Researcher: How does a small helical protein grip a surface rich in arginine and lysine, where charges need partners and side chains also need to pack? The target is a bacterial PadR N-terminal domain-containing transcription regulator, and the binder has 89 residues.

Target sequence: MFDEQADLAHEIVDRWVENHKKSMTTFLILLALSAHPMWAGELHRWLERVAGWSLTERGLHRVLQRMTNLGLIAYSRAESPKSGADRKVYAMTDFGRTVAQDIKTAGLVYVKNTEITQLYEEL

Starting binder: SEARERVRAIGDRESEENRAEFREEYQDIKARAGGMTDEEARDELYSLLAEKEDELNQFLRANGATGREIKAYQDDRDDQFEEYLASIR

Backbone model:
Amino acid sequence: MFDEQADLAHEIVDRWVENHKKSMTTFLILLALSAHPMWAGELHRWLERVAGWSLTERGLHRVLQRMTNLGLIAYSRAESPKSGADRKVYAMTDFGRTVAQDIKTAGLVYVKNTEITQLYEEL
Amino acid sequence: SEARERVRAIGDRESEENRAEFREEYQDIKARAGGMTDEEARDELYSLLAEKEDELNQFLRANGATGREIKAYQDDRDDQFEEYLASIR
């Protein structure tokens, strides 16, 4: 009926993926905004396209609110080209850029390590 | 137990004020929704929800709630909010 080892594996993977998503989503949003300001819908589609996963719309707005509170991003109001409606447009702050650069150098240097890449490809 | 009851009571009162503010701003979103795409209207709604959720979290934290207590309170509040949203159509 249930294979306990397979159930355990699914639980381990799910927990790991959720934790990974939580830590990486902040960095990926900053990376996207380093190119230009975006509305939430653009960020949502960008994350899905480049990472192969996305938050719920409500979850994305929770993250955006937290990043705003931390001073990593800020929004302004701009007219939608589709409807003319006044919408929030998010942009990375100078502090957000500094934090993104520090995450890159302090926490993600290993992404460029060729020994890690080789082992990853052979796994 | 006594401290937990005080945090709950303070949270419930602040939550009611928070909900009243949401109601006013939600009516503004509804009034503007006719000039928006569905995605744009959802962005406004979810942004408002995130803002109100965050304001309550900050209030609870300032009044001594732990992260675990805040999560438990927000999980209960999510259920109450769904009932509330259903009641105002």

Modeller: All structures and outcomes here are computed, and none is measured. The binder's second helix lies across the site, with its acidic side chains facing basic residues such as the target's Arg45, Arg77 and Arg87. Its third helix also reaches the target's Arg58 and Arg62. Each variant is compared with the parent, the best design so far.

Researcher: What happens with leucine in place of Asp43 and threonine in place of Tyr46 in the binder's second helix?

Modeller: The calculation rates this variant about level with the parent, which stays. Leucine gives up a hydrogen bond to the target's His61 and a salt bridge to its Arg87. In exchange, it packs against the target's Trp39 and Ala40 and removes a negative charge near its Glu57. Threonine touches the same target residues as tyrosine: Glu57, Arg58 and His61. Gains and losses may cancel.

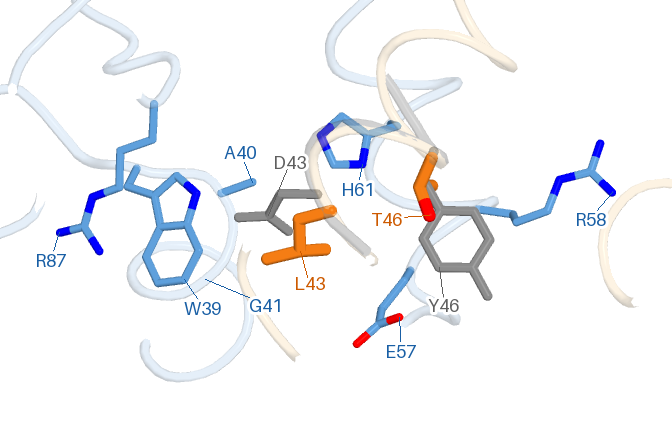
Leucine in place of Asp43 and threonine in place of Tyr46, with old side chains gray, new ones orange, and target residues including Trp39, Glu57 and His61 blue. Only one of the repeated predictions is pictured each time, with dashes for its possible hydrogen bonds; some don't hold up in repeat predictions, and the text doesn't count them.

Researcher: And serine in place of Gly35, in the binder's loop before that helix?

Modeller: This is expected to be a stronger binder, and it becomes the parent. Either residue only grazes the target's Ser83 and Ala85, so contacts do not explain the gain. Serine is less flexible than glycine and may steady the loop.

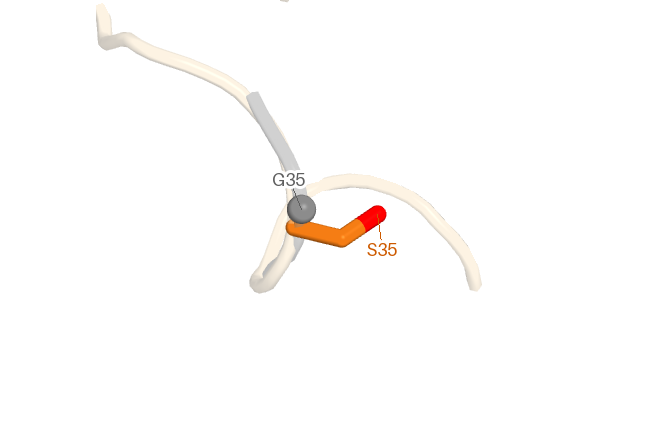
Serine in place of Gly35, with no target residue near enough to be drawn.

Researcher: What about lysine in place of Arg42 with leucine in place of Glu44?

Modeller: The calculation strongly disfavors the pair. Lysine keeps the salt bridge to the target's Glu57 but no longer packs against it. Leucine rests on the target's Arg87 and cannot pair with its Arg77, which turns to the binder's Glu51. Losing the original charge pair is a plausible cost, though either edit could be responsible.

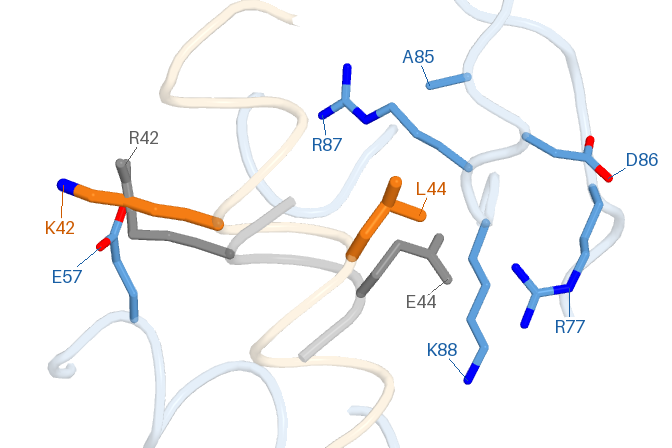
Lysine in place of Arg42 and leucine in place of Glu44, near the target's Glu57, Arg77 and Arg87.

Researcher: Suppose it is glutamine in place of Glu44, with threonine in place of Tyr46?

Modeller: A weaker binder is expected. Glutamine has glutamate's length without its charge, and it trades the salt bridge to the target's Arg77 for a hydrogen bond to the backbone of the target's Asp86. Threonine again keeps tyrosine's partners. That points toward the lost charge, without isolating it.

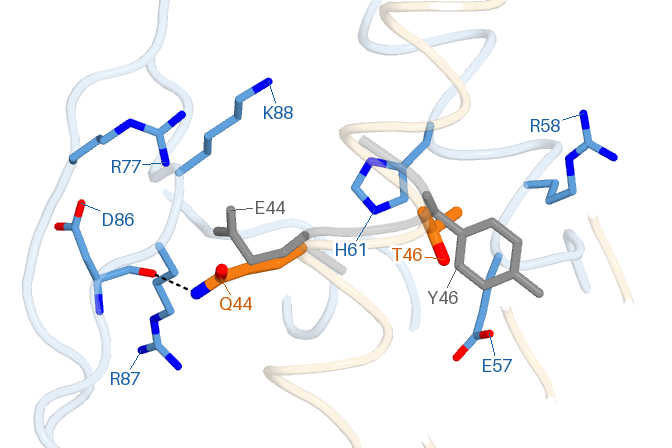
Glutamine in place of Glu44 and threonine in place of Tyr46, with the target's Arg58, His61, Arg77 and Asp86.

Researcher: How does tryptophan in place of Tyr46 fare alone?

Modeller: It is disfavored by the calculation. The larger ring meets the same Glu57, Arg58 and His61 on the target. Meanwhile, the binder's Asp43 loses its packing on the target's His61 and its salt bridge to Arg87. The extra bulk may shift the helix while finding no new partner.

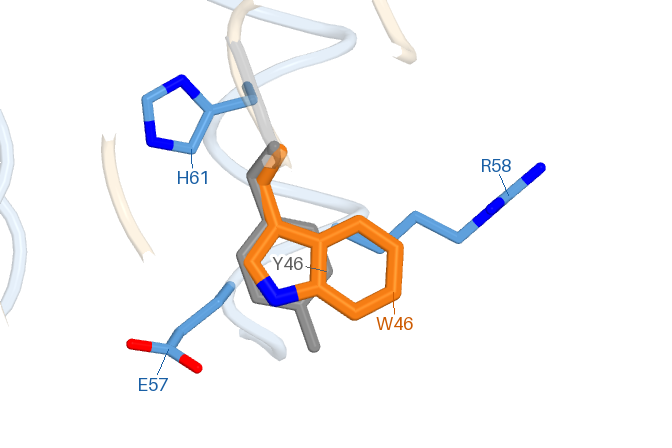
Tryptophan in place of Tyr46, beside the target's Glu57, Arg58 and His61.

Researcher: What does leucine in place of Glu40 do?

Modeller: The variant is expected to be a much weaker binder. The binder's glutamate hydrogen-bonds to the target's Ser80 and Ser83 and forms a salt bridge with its Arg87. Leucine packs against the target's Trp39, Ala85 and Arg87 but can make none of those polar bonds. Hydrophobic contact seems a poor substitute for a carboxylate here.

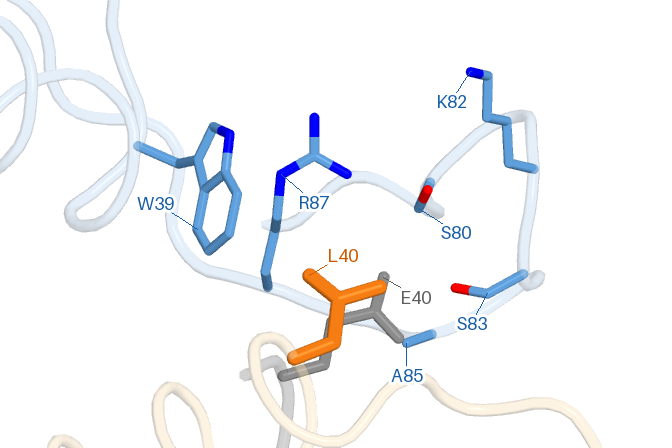
Leucine in place of Glu40, among the target's Trp39, Ser80, Ser83, Ala85 and Arg87.

Researcher: And threonine in place of Ser47, further along the helix?

Modeller: That is heavily disfavored by the calculation. Serine hydrogen-bonds to the target's Lys88, whereas threonine merely packs against it. Both carry a hydroxyl, so the added methyl group probably prevents it from taking up the bonding position.

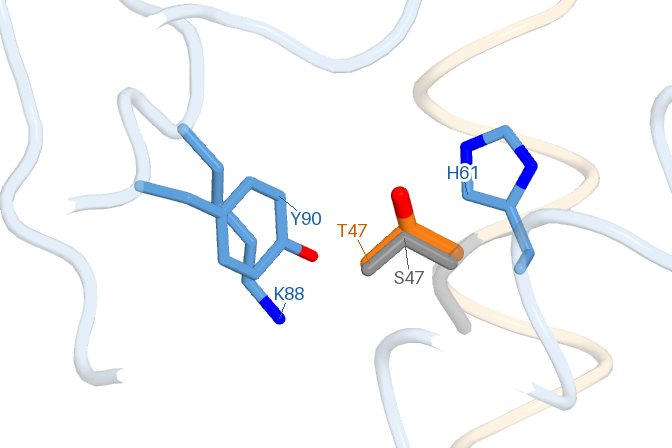
Threonine in place of Ser47, with the target's His61, Lys88 and Tyr90.

Researcher: What comes of serine in place of Asp43 and lysine in place of Asp54?

Modeller: Predicted binding is essentially unchanged, and the parent stays. Serine keeps the hydrogen bond to the target's His61, shedding both the attraction to its Arg87 and the repulsion from its Glu57. Lysine packs against the target's Gln65 and Asn69, without aspartate's hydrogen bond to the latter. Neither acid looks essential, although the edits could offset each other.

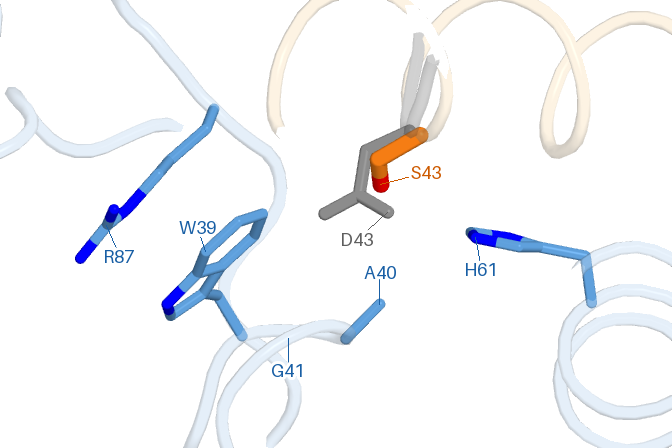
Serine in place of Asp43, near the target's Trp39, His61 and Arg87.

Researcher: How about aspartate in place of Glu44?

Modeller: The calculation disfavors it. The charge survives, but the shorter side chain pairs with the target's Arg87 instead of Arg77, and the binder's Glu40 loses its own salt bridge to Arg87. Leucine, glutamine and aspartate all let go of the target's Arg77, which suggests that this position needs both charge and reach.

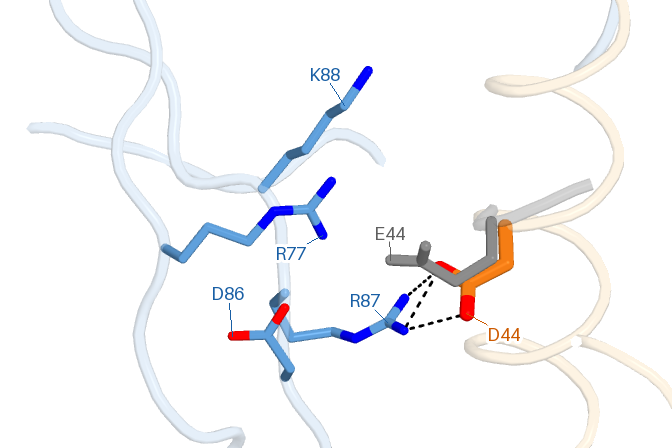
Aspartate in place of Glu44, with the target's Arg77 and Arg87.

Researcher: Back in the binder's loop, what about alanine in place of Ser35?

Modeller: Alanine is expected to give a weaker binder, so serine stays. The faint contact with the target's Ser83 and Ala85 is the same, though the binder's Leu49 comes away from the target's Arg58. Since serine outranks both glycine and alanine, its hydroxyl may help shape the loop, but the contacts cannot confirm that.

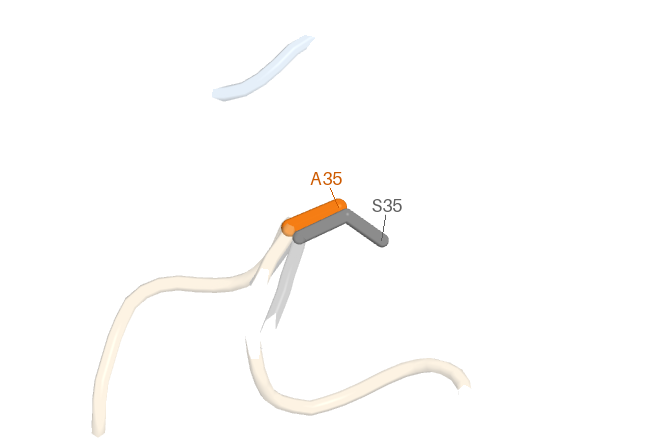
Alanine in place of Ser35, with no target residue within drawing range.

Researcher: What happens with glycine in place of Leu49, in the second helix, and phenylalanine in place of the binder's Arg77, in the third?

Modeller: The calculation favors this variant, and both edits pass into the new parent. Glycine gives up leucine's packing on the target's Arg58. Phenylalanine just brushes that residue, where the old arginine had no lasting target contact. Elsewhere, the binder's Glu39, Glu40 and Asp43 settle against the target's Trp39, though this also occurs in disfavored variants. Removing a positive charge near a basic surface may help, but neither edit can be credited alone.

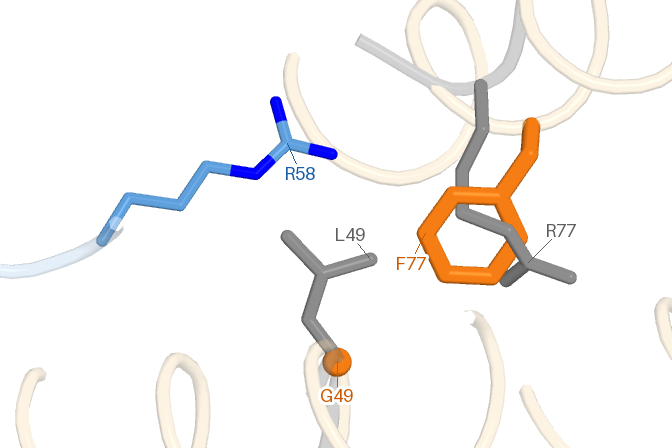
Glycine in place of Leu49 and phenylalanine in place of Arg77, near the target's Arg58.

Researcher: And glutamate in place of the binder's Gln58, with aspartate in place of Phe81?

Modeller: A far weaker binder is expected. The new glutamate loses glutamine's light touch on the target's Asn69. Aspartate replaces the ring's packing on the target's Arg58 with a salt bridge, while the binder's Glu53 loses its bridge to that arginine. The new acid may simply displace an existing partner at the cost of useful packing, although the edits are not separated.

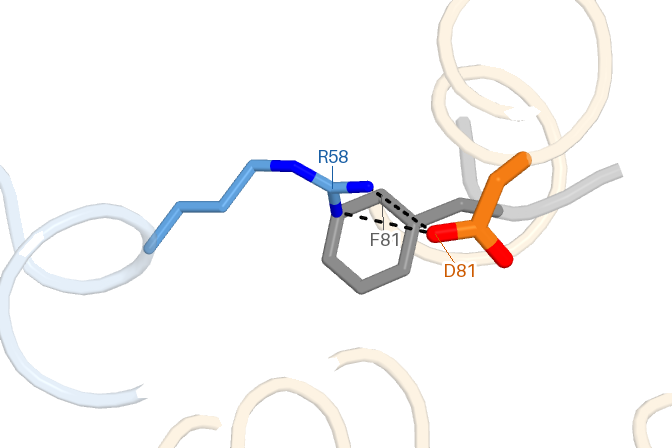
Aspartate in place of Phe81, beside the target's Arg58.

Researcher: What does glutamate in place of Ala50 give?

Modeller: It is sharply disfavored by the calculation. The binder's alanine packs against the target's His61, and with glutamate the complex has no reliable predicted arrangement. New contacts therefore cannot be read, but a long, charged side chain probably does not fit where a methyl group does.

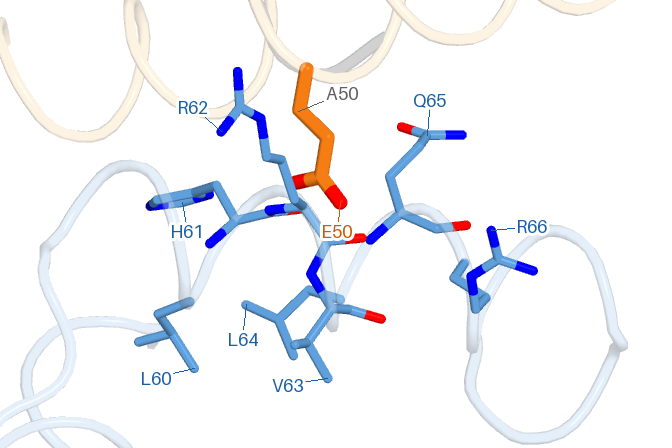
Glutamate in place of Ala50, overlaid on the parent's pose, with the target's His61, Arg62 and Gln65.

Researcher: How does lysine in place of Glu39 fare?

Modeller: The variant is expected to bind more weakly. Glutamate pairs with the target's Arg45 and packs on its Trp39. Lysine pairs with the target's Glu57 instead, and the binder's Glu40 and Asp43 also come off Trp39. The new salt bridge apparently fails to repay those losses.

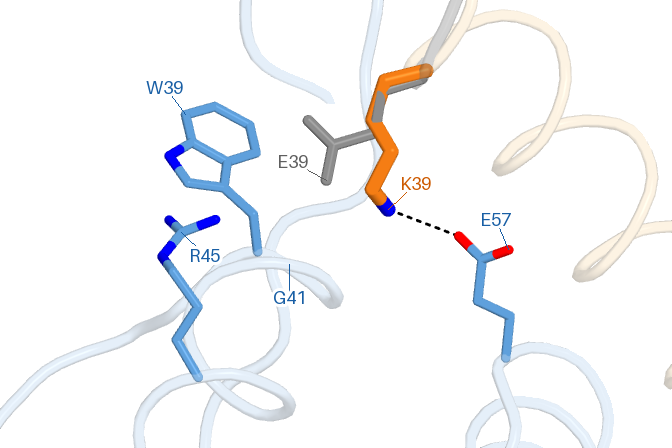
Lysine in place of Glu39, with the target's Trp39, Arg45 and Glu57.

Researcher: And serine in place of Glu51?

Modeller: The calculation sees little difference, so the parent stands. Both side chains only skim the target's Gln65, which suggests that this position contributes little.

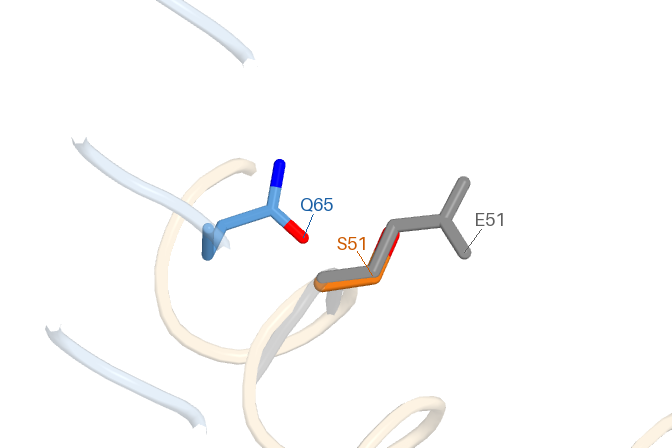
Serine in place of Glu51, near the target's Gln65.

Researcher: What about tyrosine in place of Arg32, in the first helix, with arginine in place of Ser47?

Modeller: This pair is strongly disfavored by the calculation. Its placement on the target is too uncertain to describe. In the parent, the binder's Arg32 makes no stable target contact, while its Ser47 bonds to the target's Lys88. Arginine would bring bulk and a like charge to that lysine, making it the likelier, though unproven, cause.

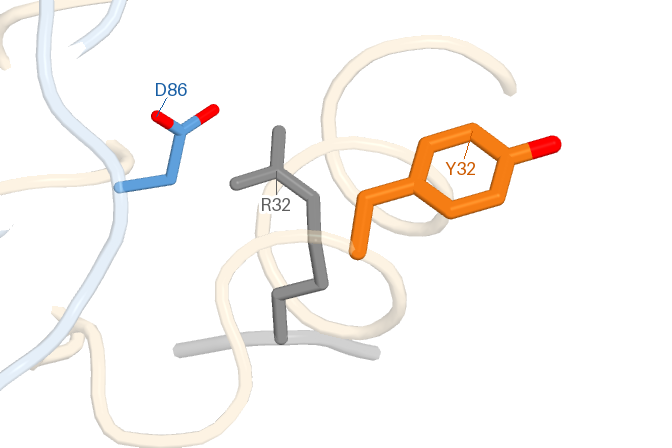
Tyrosine in place of Arg32, overlaid on the parent's pose, near the target's Asp86.

Researcher: What happens with tryptophan in place of Tyr46 and isoleucine in place of Glu82?

Modeller: Expect a much weaker binder, with no dependable predicted pose. Tryptophan alone is already disfavored in an earlier parent. The binder's Glu82 scarcely contacts the target's Arg58, but losing an acid nearby could add to the cost. The shares cannot be assigned.

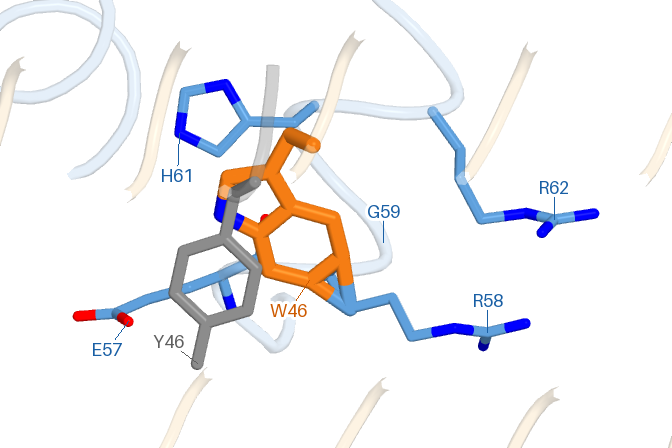
Tryptophan in place of Tyr46, with the target's Glu57, Arg58, His61 and Arg62.

Researcher: And arginine in place of Asp43?

Modeller: The calculation disfavors it by a wide margin and cannot place the binder with confidence. In this parent, aspartate hydrogen-bonds to the target's Trp39 and His61. Leucine and serine are tolerated in earlier paired variants, so arginine's length or positive charge is a likelier problem than the missing acid.

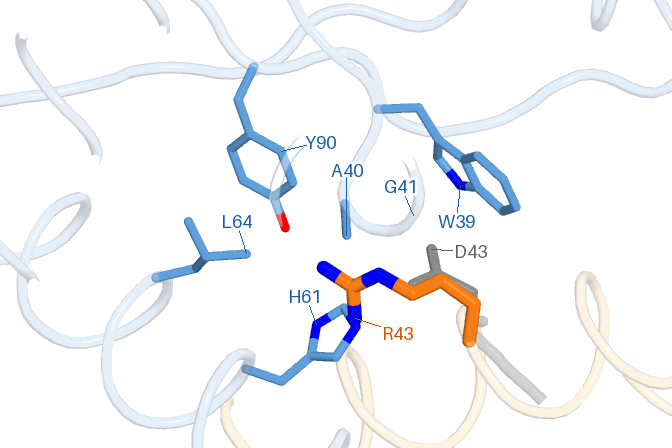
Arginine in place of Asp43, overlaid on the parent's pose, with the target's Trp39, His61 and Tyr90.

Researcher: What about glutamine in place of Glu51 with glutamate in place of Asp54?

Modeller: The variant is expected to bind about as well as the parent, which stays. Glutamine still only brushes the target's Gln65. The new glutamate packs against that residue but drops the hydrogen bond to the target's Asn69. As with lysine here, that bond appears dispensable.

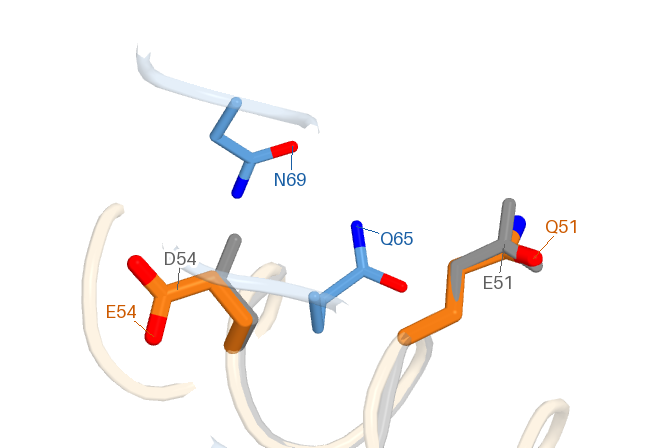
Glutamine in place of Glu51 and glutamate in place of Asp54, beside the target's Gln65 and Asn69.

Researcher: Which design is best overall?

Modeller: It carries serine in place of Gly35, glycine in place of Leu49 and phenylalanine in place of Arg77. It is expected to be a far stronger binder than the start, and its interface is predicted with confidence.

Final binder: SEARERVRAIGDRESEENRAEFREEYQDIKARAGSMTDEEARDELYSLGAEKEDELNQFLRANGATGREIKAYQDDFDDQFEEYLASIR

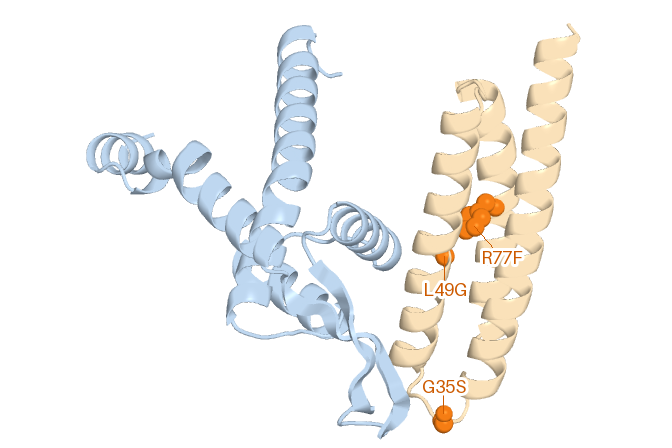
The final complex, with the target pale blue, the binder pale orange and side chains that differ from the start as orange spheres.

Researcher: So what does this target want from a binder?

Modeller: The predictions favor precisely placed acids on the second helix: Glu39 for the target's Arg45, Glu40 for its Ser80, Ser83 and Arg87, and Glu44 for its Arg77. They favor small residues in the middle, with Ser47 bonding to the target's Lys88 and Ala50 against its His61. The binder's Tyr46 and Phe81 pack on the target's Arg58, which also pairs with the binder's Glu53 and Asp78. Serine is preferred at loop position 35, while binder positions 51 and 54 appear forgiving.

The predictions argue against extra bulk at binder positions 46, 47 and 50, lysine at 39, arginine at 43, leucine at 40, and a shorter or neutral side chain at 44. Even on this basic surface, an added acid or a new salt bridge is no assurance of better predicted binding.